# Antibody Fv designs against a Microbacterium three-helix bundle dimerization domain-containing protein

Target: MSATNPHDEYEALLYATERLLRRFPDVAEEAILQLIAGEVATFDHAKFRDYVPVLVEGRVRRQLQRTARGTAADTLLAS

Starting Fv: VH: QVQLVQSGAEVKKPGSSVKVSCKASGYTFDIFAMHWVRQAPGQGLEWMGWILLGTGSTQYNEKFKGRVTITADKSTSTAYMELSSLRSEDTAVYYCARGFFSLKYWGQGTTVTVSS VL: DIQMTQSPSSLSASVGDRVTITCKASQNIGIFLAWYQQKPGKAPKSLISSASRLRSGVPSRFSGSGSGTDFTLTISSLQPEDFATYFCQQYMSFPLTFGQGTKVEIK

Folding the sequences together gives this model.
Amino acid sequence: MSATNPHDEYEALLYATERLLRRFPDVAEEAILQLIAGEVATFDHAKFRDYVPVLVEGRVRRQLQRTARGTAADTLLAS
Amino acid sequence: QVQLVQSGAEVKKPGSSVKVSCKASGYTFDIFAMHWVRQAPGQGLEWMGWILLGTGSTQYNEKFKGRVTITADKSTSTAYMELSSLRSEDTAVYYCARGFFSLKYWGQGTTVTVSS
Amino acid sequence: DIQMTQSPSSLSASVGDRVTITCKASQNIGIFLAWYQQKPGKAPKSLISSASRLRSGVPSRFSGSGSGTDFTLTISSLQPEDFATYFCQQYMSFPLTFGQGTKVEIK
């Protein structure tokens, strides 16, 4: 997926967001949107933006995966 | 919790300009977009444009280009919309709205009346 | 520009009725459609995003469906507080555009 102008980046982020929402249905939509926005902000000064949506999606996905594993571990320890 | 508080009602003469403010709180101002939407009396909603709060990049509805300027001040967490060369058909309630894609949080609206 | 056409423009219904509002896009917008509720003198309130994703705190009697060009908002059992005007909005491409609205009046 390549985003070489603002409209292409917007559309790519839109589809990336939908993939994350579908994959993590138990996570509040606002939480996922906040993670995406935070990761997008880390690229505010990037010269080459073609991979921003892919990197944002990957980083947010990994963060959500770690949180799910951590939450499961914490639940087991508390029981 | 996100709150968007807009400046008060304005009465303007044709040919003048209006600048509406929208102060955000309870949310990181810099990350998302601020949109501006207006609604003429008894009419539907019309998207005017947006500003990406992190970069300052703007996009305008071509219907308004040349008359609308959207800006933001990160230090005060405030976005602004200025509409110039006002006409009577610009009489409307003007809303700021925040969201990444869809418009999840809305200001209370600012009534702008343009009359001679 | 993507035109959004709602139907009907208004309707009258009784408490308990099933209400259906449709929204048609002039070109394919995937699932990137939102629904808003607006009561007189108030700002719009977000109900649904991504065609069918209910916002937290919105009663489950509200539902959305559709993809591509044809979308539906359904209120399964109309309540007195549902008297309002409903708008659809596409956010697939700029400029973002709204339907003209559907006014729901309670008999």

## The site

The Fv sits mainly on two helical stretches of the target, Pro6 to Leu21 and Glu29 to Ala41. Tyr10, Leu13, Leu14, Tyr15 and Leu33 offer nonpolar surface, with Glu11, Glu18, Glu29 and Glu30 nearby. All structures and effects here come from a structural model, so they are plausible predictions that no experiment has checked.

Binder residues are marked VH or VL, and unmarked residues belong to the target. Numbering is sequential along each chain. Each variant is built on the baseline, the best design up to that point.

## VH CDR3 and the surrounding loops

VH F100L/F101L has much lower predicted affinity than the starting design. VH Phe101 lies against Tyr10, Leu13, Leu14, Thr17 and Leu33, whereas leucine there keeps only Thr17. VH position 100 leaves Ala37 for Tyr10, Leu14 and Thr17. The pose shifts and Glu29 changes partners, suggesting that the leucine pair cannot hold the original arrangement.

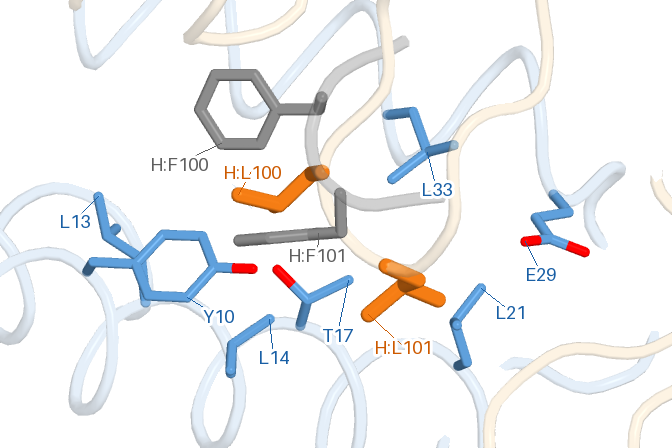
VH F100L/F101L near Tyr10, Leu14 and Thr17, with old side chains gray, new ones orange and target residues blue. In every panel, a dashed line is a polar contact in that particular model; only those that persist from model to model count as bonds in the text.

VH Y27V with VL R53P scores far below the baseline, and the model cannot place the Fv with confidence. VH Tyr27 only grazes Glu30 and Gln34, but VL Arg53 forms a salt bridge with Glu18 and rests on Leu21. Proline removes that charge and constrains the backbone, a possible cause, though the edits are not separated.

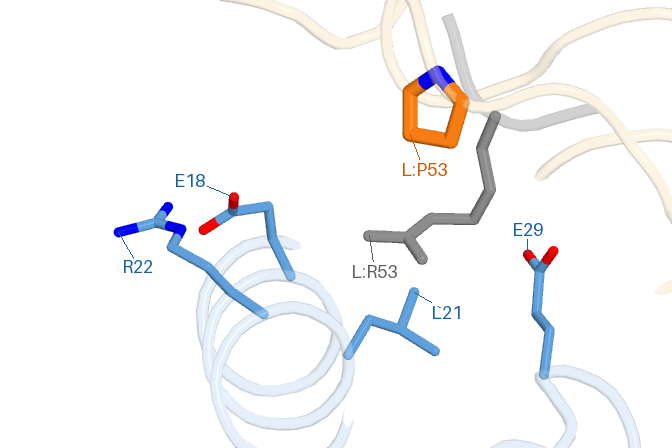
VL R53P near Glu18, Leu21 and Glu29.

With VL F94R, predicted binding is weaker. The phenylalanine in VL CDR3 packs against His7 and Tyr10, while arginine retains only Tyr10, and VH Phe101 also loses Leu33. A flat ring probably suits these aromatic neighbors better than a flexible, charged chain.

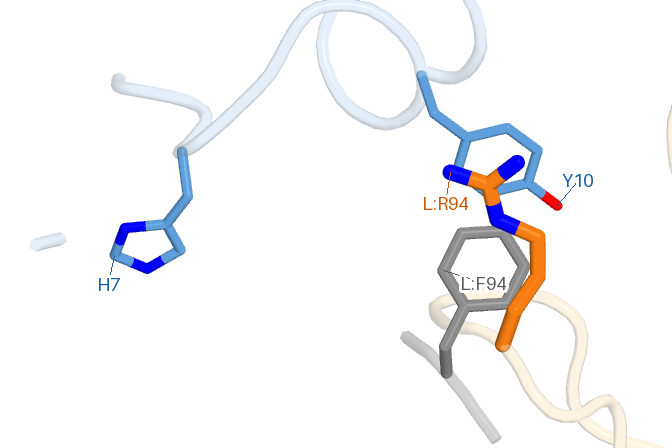
VL F94R beside His7 and Tyr10.

## The surface around Glu18

VL F32W/S50N is predicted to be very damaging. Tryptophan covers Leu14, Tyr15 and Glu18 just as VL Phe32 does. Asparagine gives up the hydrogen bond from VL Ser50 to Glu18 and only brushes Leu21 and Glu29. Either the lost bond or the bulkier ring could be responsible.

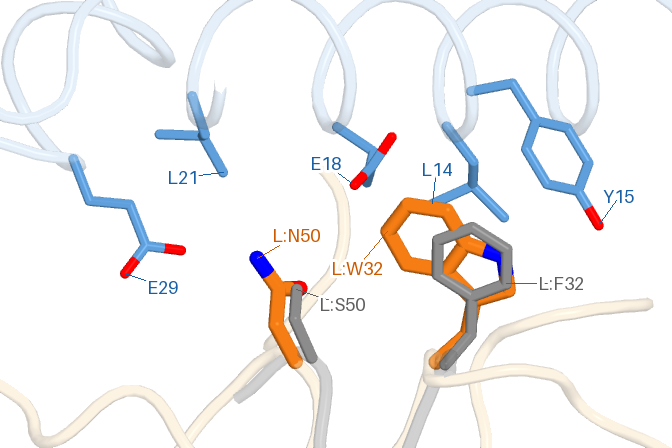
VL F32W/S50N near Leu14, Tyr15, Glu18 and Glu29.

VL F32V/S50K also scores far below the baseline, with no reliable pose. Valine offers less surface to Leu14 and Tyr15, and lysine may be too long for the serine's position, even with glutamates nearby.

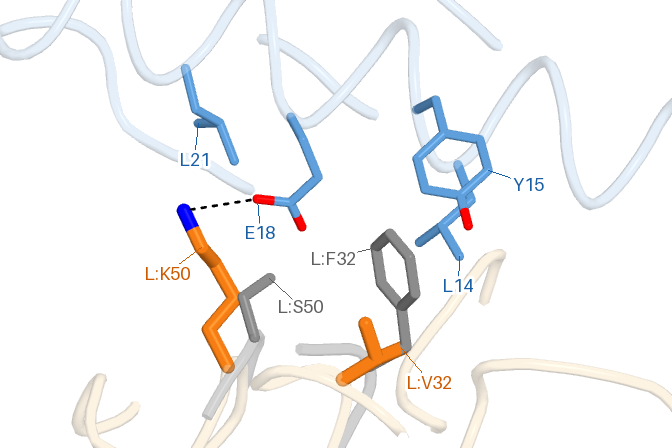
VL F32V/S50K near Leu14, Tyr15 and Glu18.

## Glu11 and Tyr15

Predicted affinity is higher for VH I31Q with VL M92R. VL Met92 simply packs on Tyr15. Arginine keeps that packing, adds a hydrogen bond to Tyr15, and lies along Glu11 to form a salt bridge. VL Ser50 gains a hydrogen bond to Glu29, while VH Gln31 makes less contact with Ala37 than isoleucine does. The arginine looks the likelier contributor, and both edits enter the baseline.

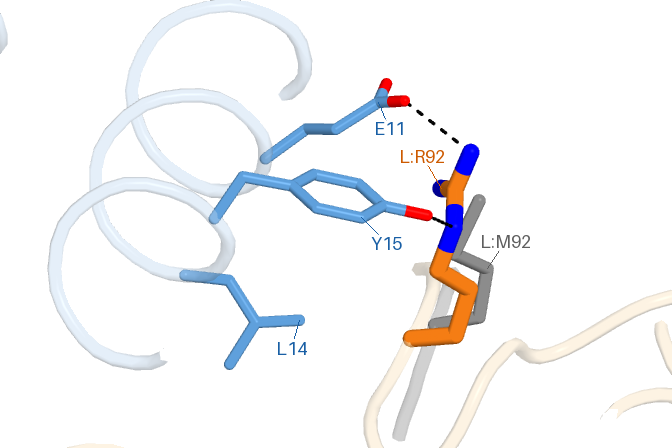
VL M92R with Glu11, Leu14 and Tyr15.

VL S50Y/R92M scores below this new baseline. The restored methionine makes only glancing contacts, without the polar links to Glu11 and Tyr15. VL Tyr50 trades the serine's hydrogen bond to Glu29 for packing on Leu21 and Glu29. Both edits remove polar contacts, so either may matter.

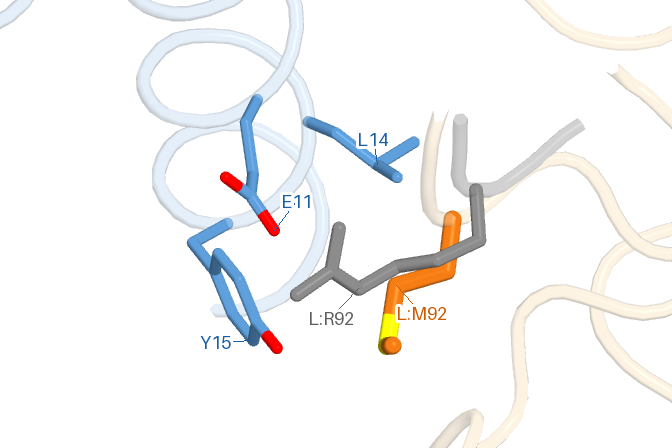
VL R92M with Glu11, Leu14 and Tyr15.

## The patch between the helices

VH F101T is predicted to be tolerated, scoring about level with the baseline, and is not kept. Threonine only skims Thr17, Glu29 and Leu33, leaving the phenylalanine's broad footprint vacant. Neighboring VH Phe100 picks up Tyr10 and Leu14, which may compensate. VL Ser50 also switches from Glu29 to Glu18.

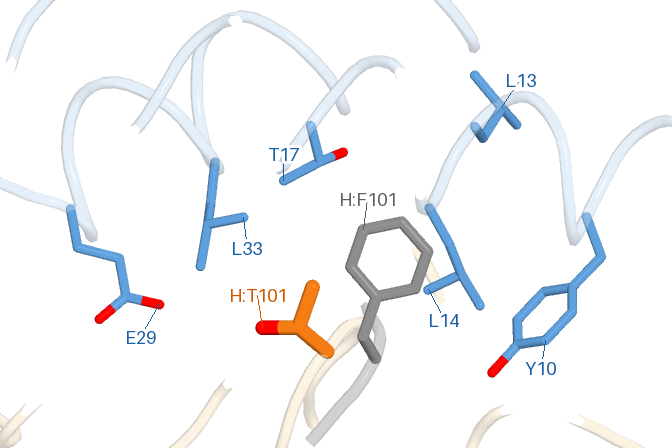
VH F101T among Tyr10, Leu14, Thr17 and Leu33.

For VH F101W, predicted affinity is lower. Tryptophan keeps Tyr10, Leu13 and Leu14 but loses Thr17 and Leu33, and a new hydrogen bond from VH Tyr105 to Glu30 does not make up the difference. The larger ring may fit this patch less well.

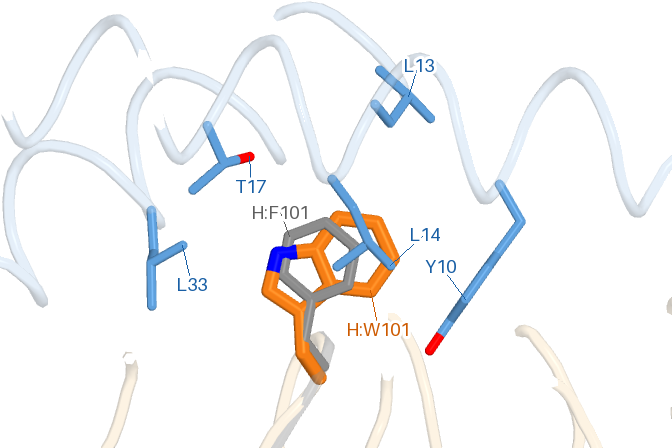
VH F101W among Tyr10, Leu13, Leu14, Thr17 and Leu33.

VH F101D with VL F32V gives far weaker predicted binding and no dependable pose. Both rings that flank Leu14 are removed together. Aspartate also brings a negative charge to a nonpolar patch on an acidic face, which is probably costly.

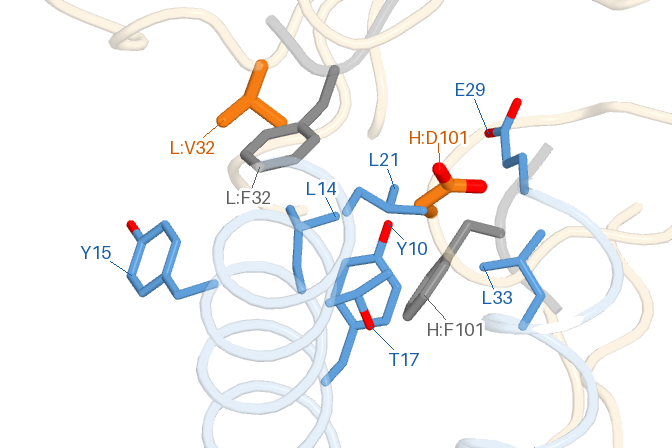
VH F101D and VL F32V near Tyr10, Leu14, Tyr15 and Leu33.

## Leu21 and the VL CDR3 contacts

VL R53Y is predicted to be advantageous and joins the baseline. By this stage VL Arg53 packs on Leu21 and Glu29, without its original salt bridge to Glu18. Tyrosine touches the same residues, and VH Phe32 loses Gln34. The contacts alone do not explain the gain, though a rigid ring may cover Leu21 better.

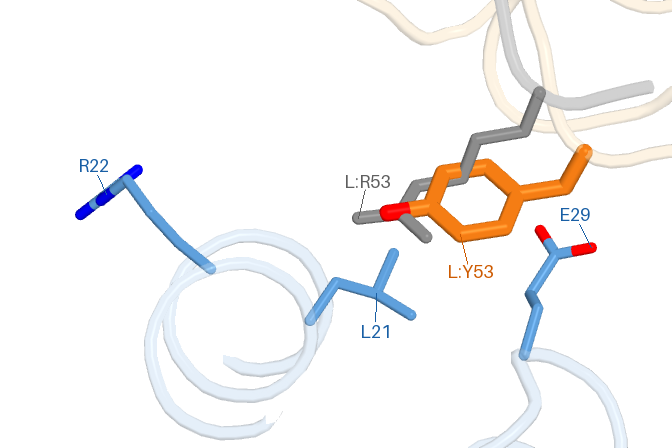
VL R53Y near Leu21, Arg22 and Glu29.

VL Y53I/F94I scores below the updated baseline. VL Ile53 reaches Glu29 but no longer Leu21, while VL Ile94 still meets His7 and Tyr10. The loss of Leu21 is the visible change, although replacing either ring could contribute.

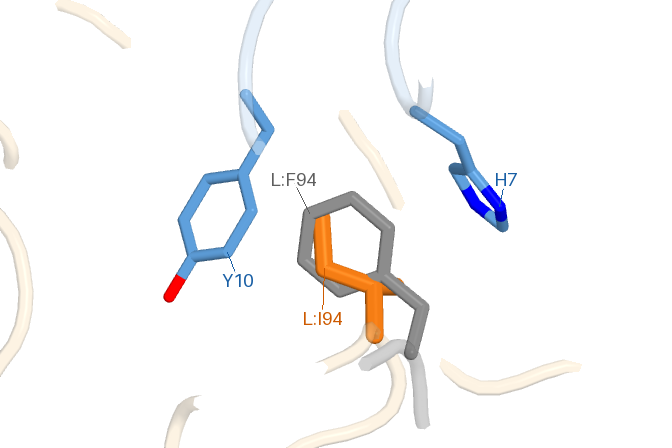
VL F94I beside His7 and Tyr10.

Predicted binding is weaker with VL R92V. Valine packs on Leu14 and Tyr15 but can form neither the salt bridge to Glu11 nor the hydrogen bond to Tyr15, and VH Phe100 loses Val40. This single edit supports the view that arginine's reach and charge matter here.

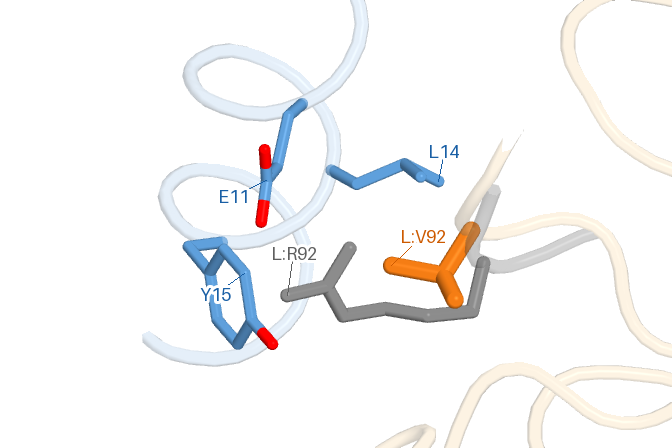
VL R92V with Glu11, Leu14 and Tyr15.

VL G30I/F94R has much lower predicted affinity, and its placement on the target is uncertain. VL Gly30 has no steady target contact, and VL Phe94 normally covers His7 and Tyr10. VL F94R alone cost less on an earlier baseline, so the isoleucine may add a penalty of its own.

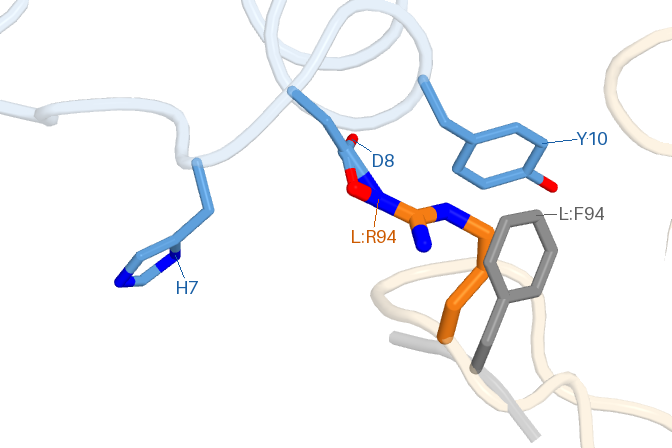
VL F94R near His7, Asp8 and Tyr10.

## VH CDR3 and the interface rim

VH F101W, now on the baseline containing VL Tyr53, is predicted to be damaging. Tryptophan retains Leu33 along with Tyr10, Leu13 and Leu14, but again misses Thr17, and VH Phe100 loses Val40. The repeated result points to a limit on ring size.

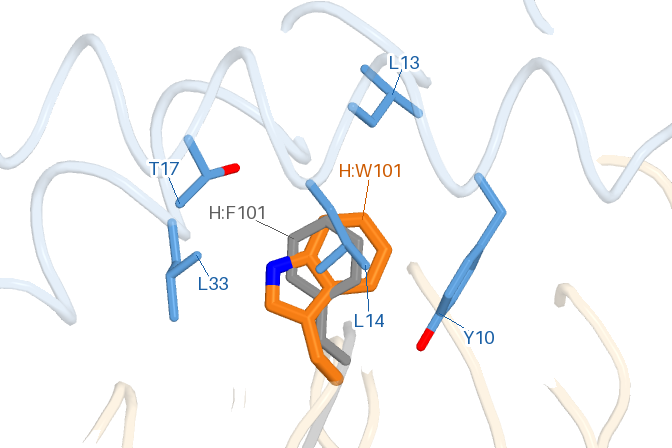
VH F101W with Tyr10, Leu13, Leu14, Thr17 and Leu33.

VH G54S with VL G30I scores far below the baseline. VH position 54 is in marginal contact with Asp44 before and after. VL Ile30 gains packing on Tyr15, while VL Arg92 loses both its own packing there and its salt bridge to Glu11. The isoleucine seems to crowd the arginine out, though it is never tested alone.

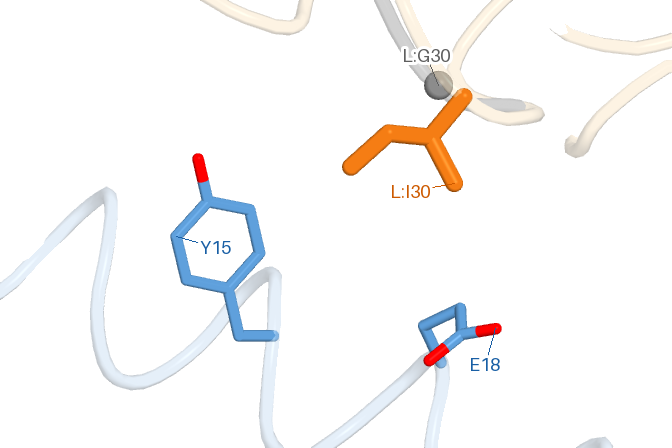
VL G30I near Tyr15 and Glu18.

VH K104F with VL L96Y leaves predicted affinity about unchanged and is not adopted. VH position 104 exchanges a salt bridge with Glu30 for packing on Leu33. VL Leu96 hardly reaches Tyr10, whereas tyrosine packs against it and forms a hydrogen bond. The gains and the loss may cancel.

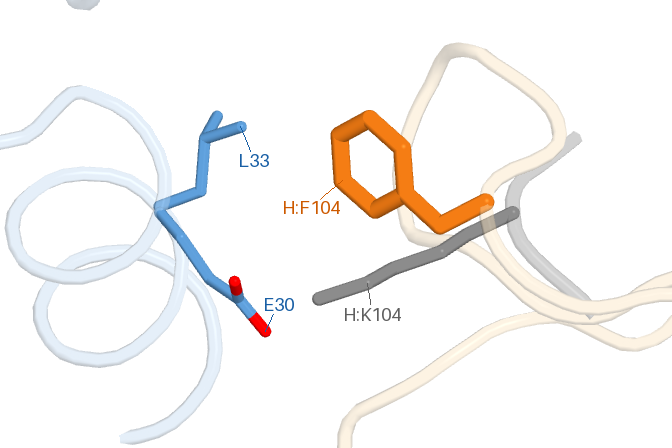
VH K104F near Glu30 and Leu33.

## The resulting design

The best design carries VH I31Q and VL R53Y/M92R. Its predicted affinity is higher than that of the starting Fv, and its modelled interface is moderately confident.

Final Fv: VH: QVQLVQSGAEVKKPGSSVKVSCKASGYTFDQFAMHWVRQAPGQGLEWMGWILLGTGSTQYNEKFKGRVTITADKSTSTAYMELSSLRSEDTAVYYCARGFFSLKYWGQGTTVTVSS VL: DIQMTQSPSSLSASVGDRVTITCKASQNIGIFLAWYQQKPGKAPKSLISSASYLRSGVPSRFSGSGSGTDFTLTISSLQPEDFATYFCQQYRSFPLTFGQGTKVEIK

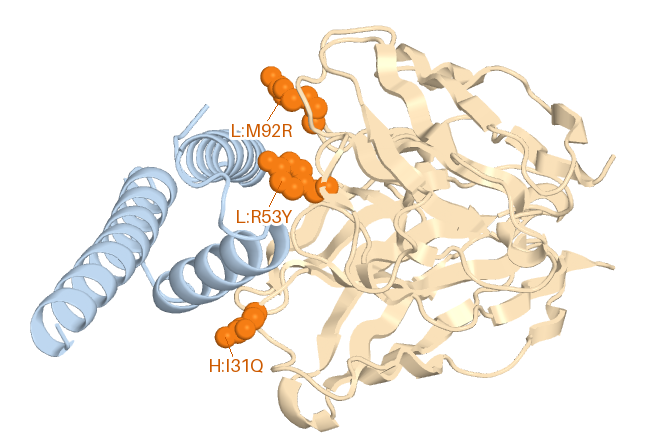
The final complex, with the target pale blue, the binder pale orange and side chains that differ from the start as orange spheres.

## What the target wants

The predictions favor an aromatic core around Tyr10 and Leu14, supplied by VH Trp50 and Phe101 and VL Phe32, Tyr91 and Phe94, with VH Phe100 covering Ile36, Ala37 and Val40. VH position 101 does better with phenylalanine than tryptophan, although threonine is tolerated, apparently because the neighboring ring fills in.

At the edges, they favor a long, positive side chain at VL position 92 to engage Glu11 and Tyr15, and tyrosine at VL position 53 over Leu21. A small hydrogen-bonding serine at VL position 50 and glycine at VL position 30 appear worth keeping, though both are only changed in pairs.

The predictions argue against arginine at VL position 94, even on this acidic target, and against valine at VL position 92. On evidence from paired edits, they also disfavor replacing VL Phe32, putting proline at VL position 53, or introducing an acid at VH position 101.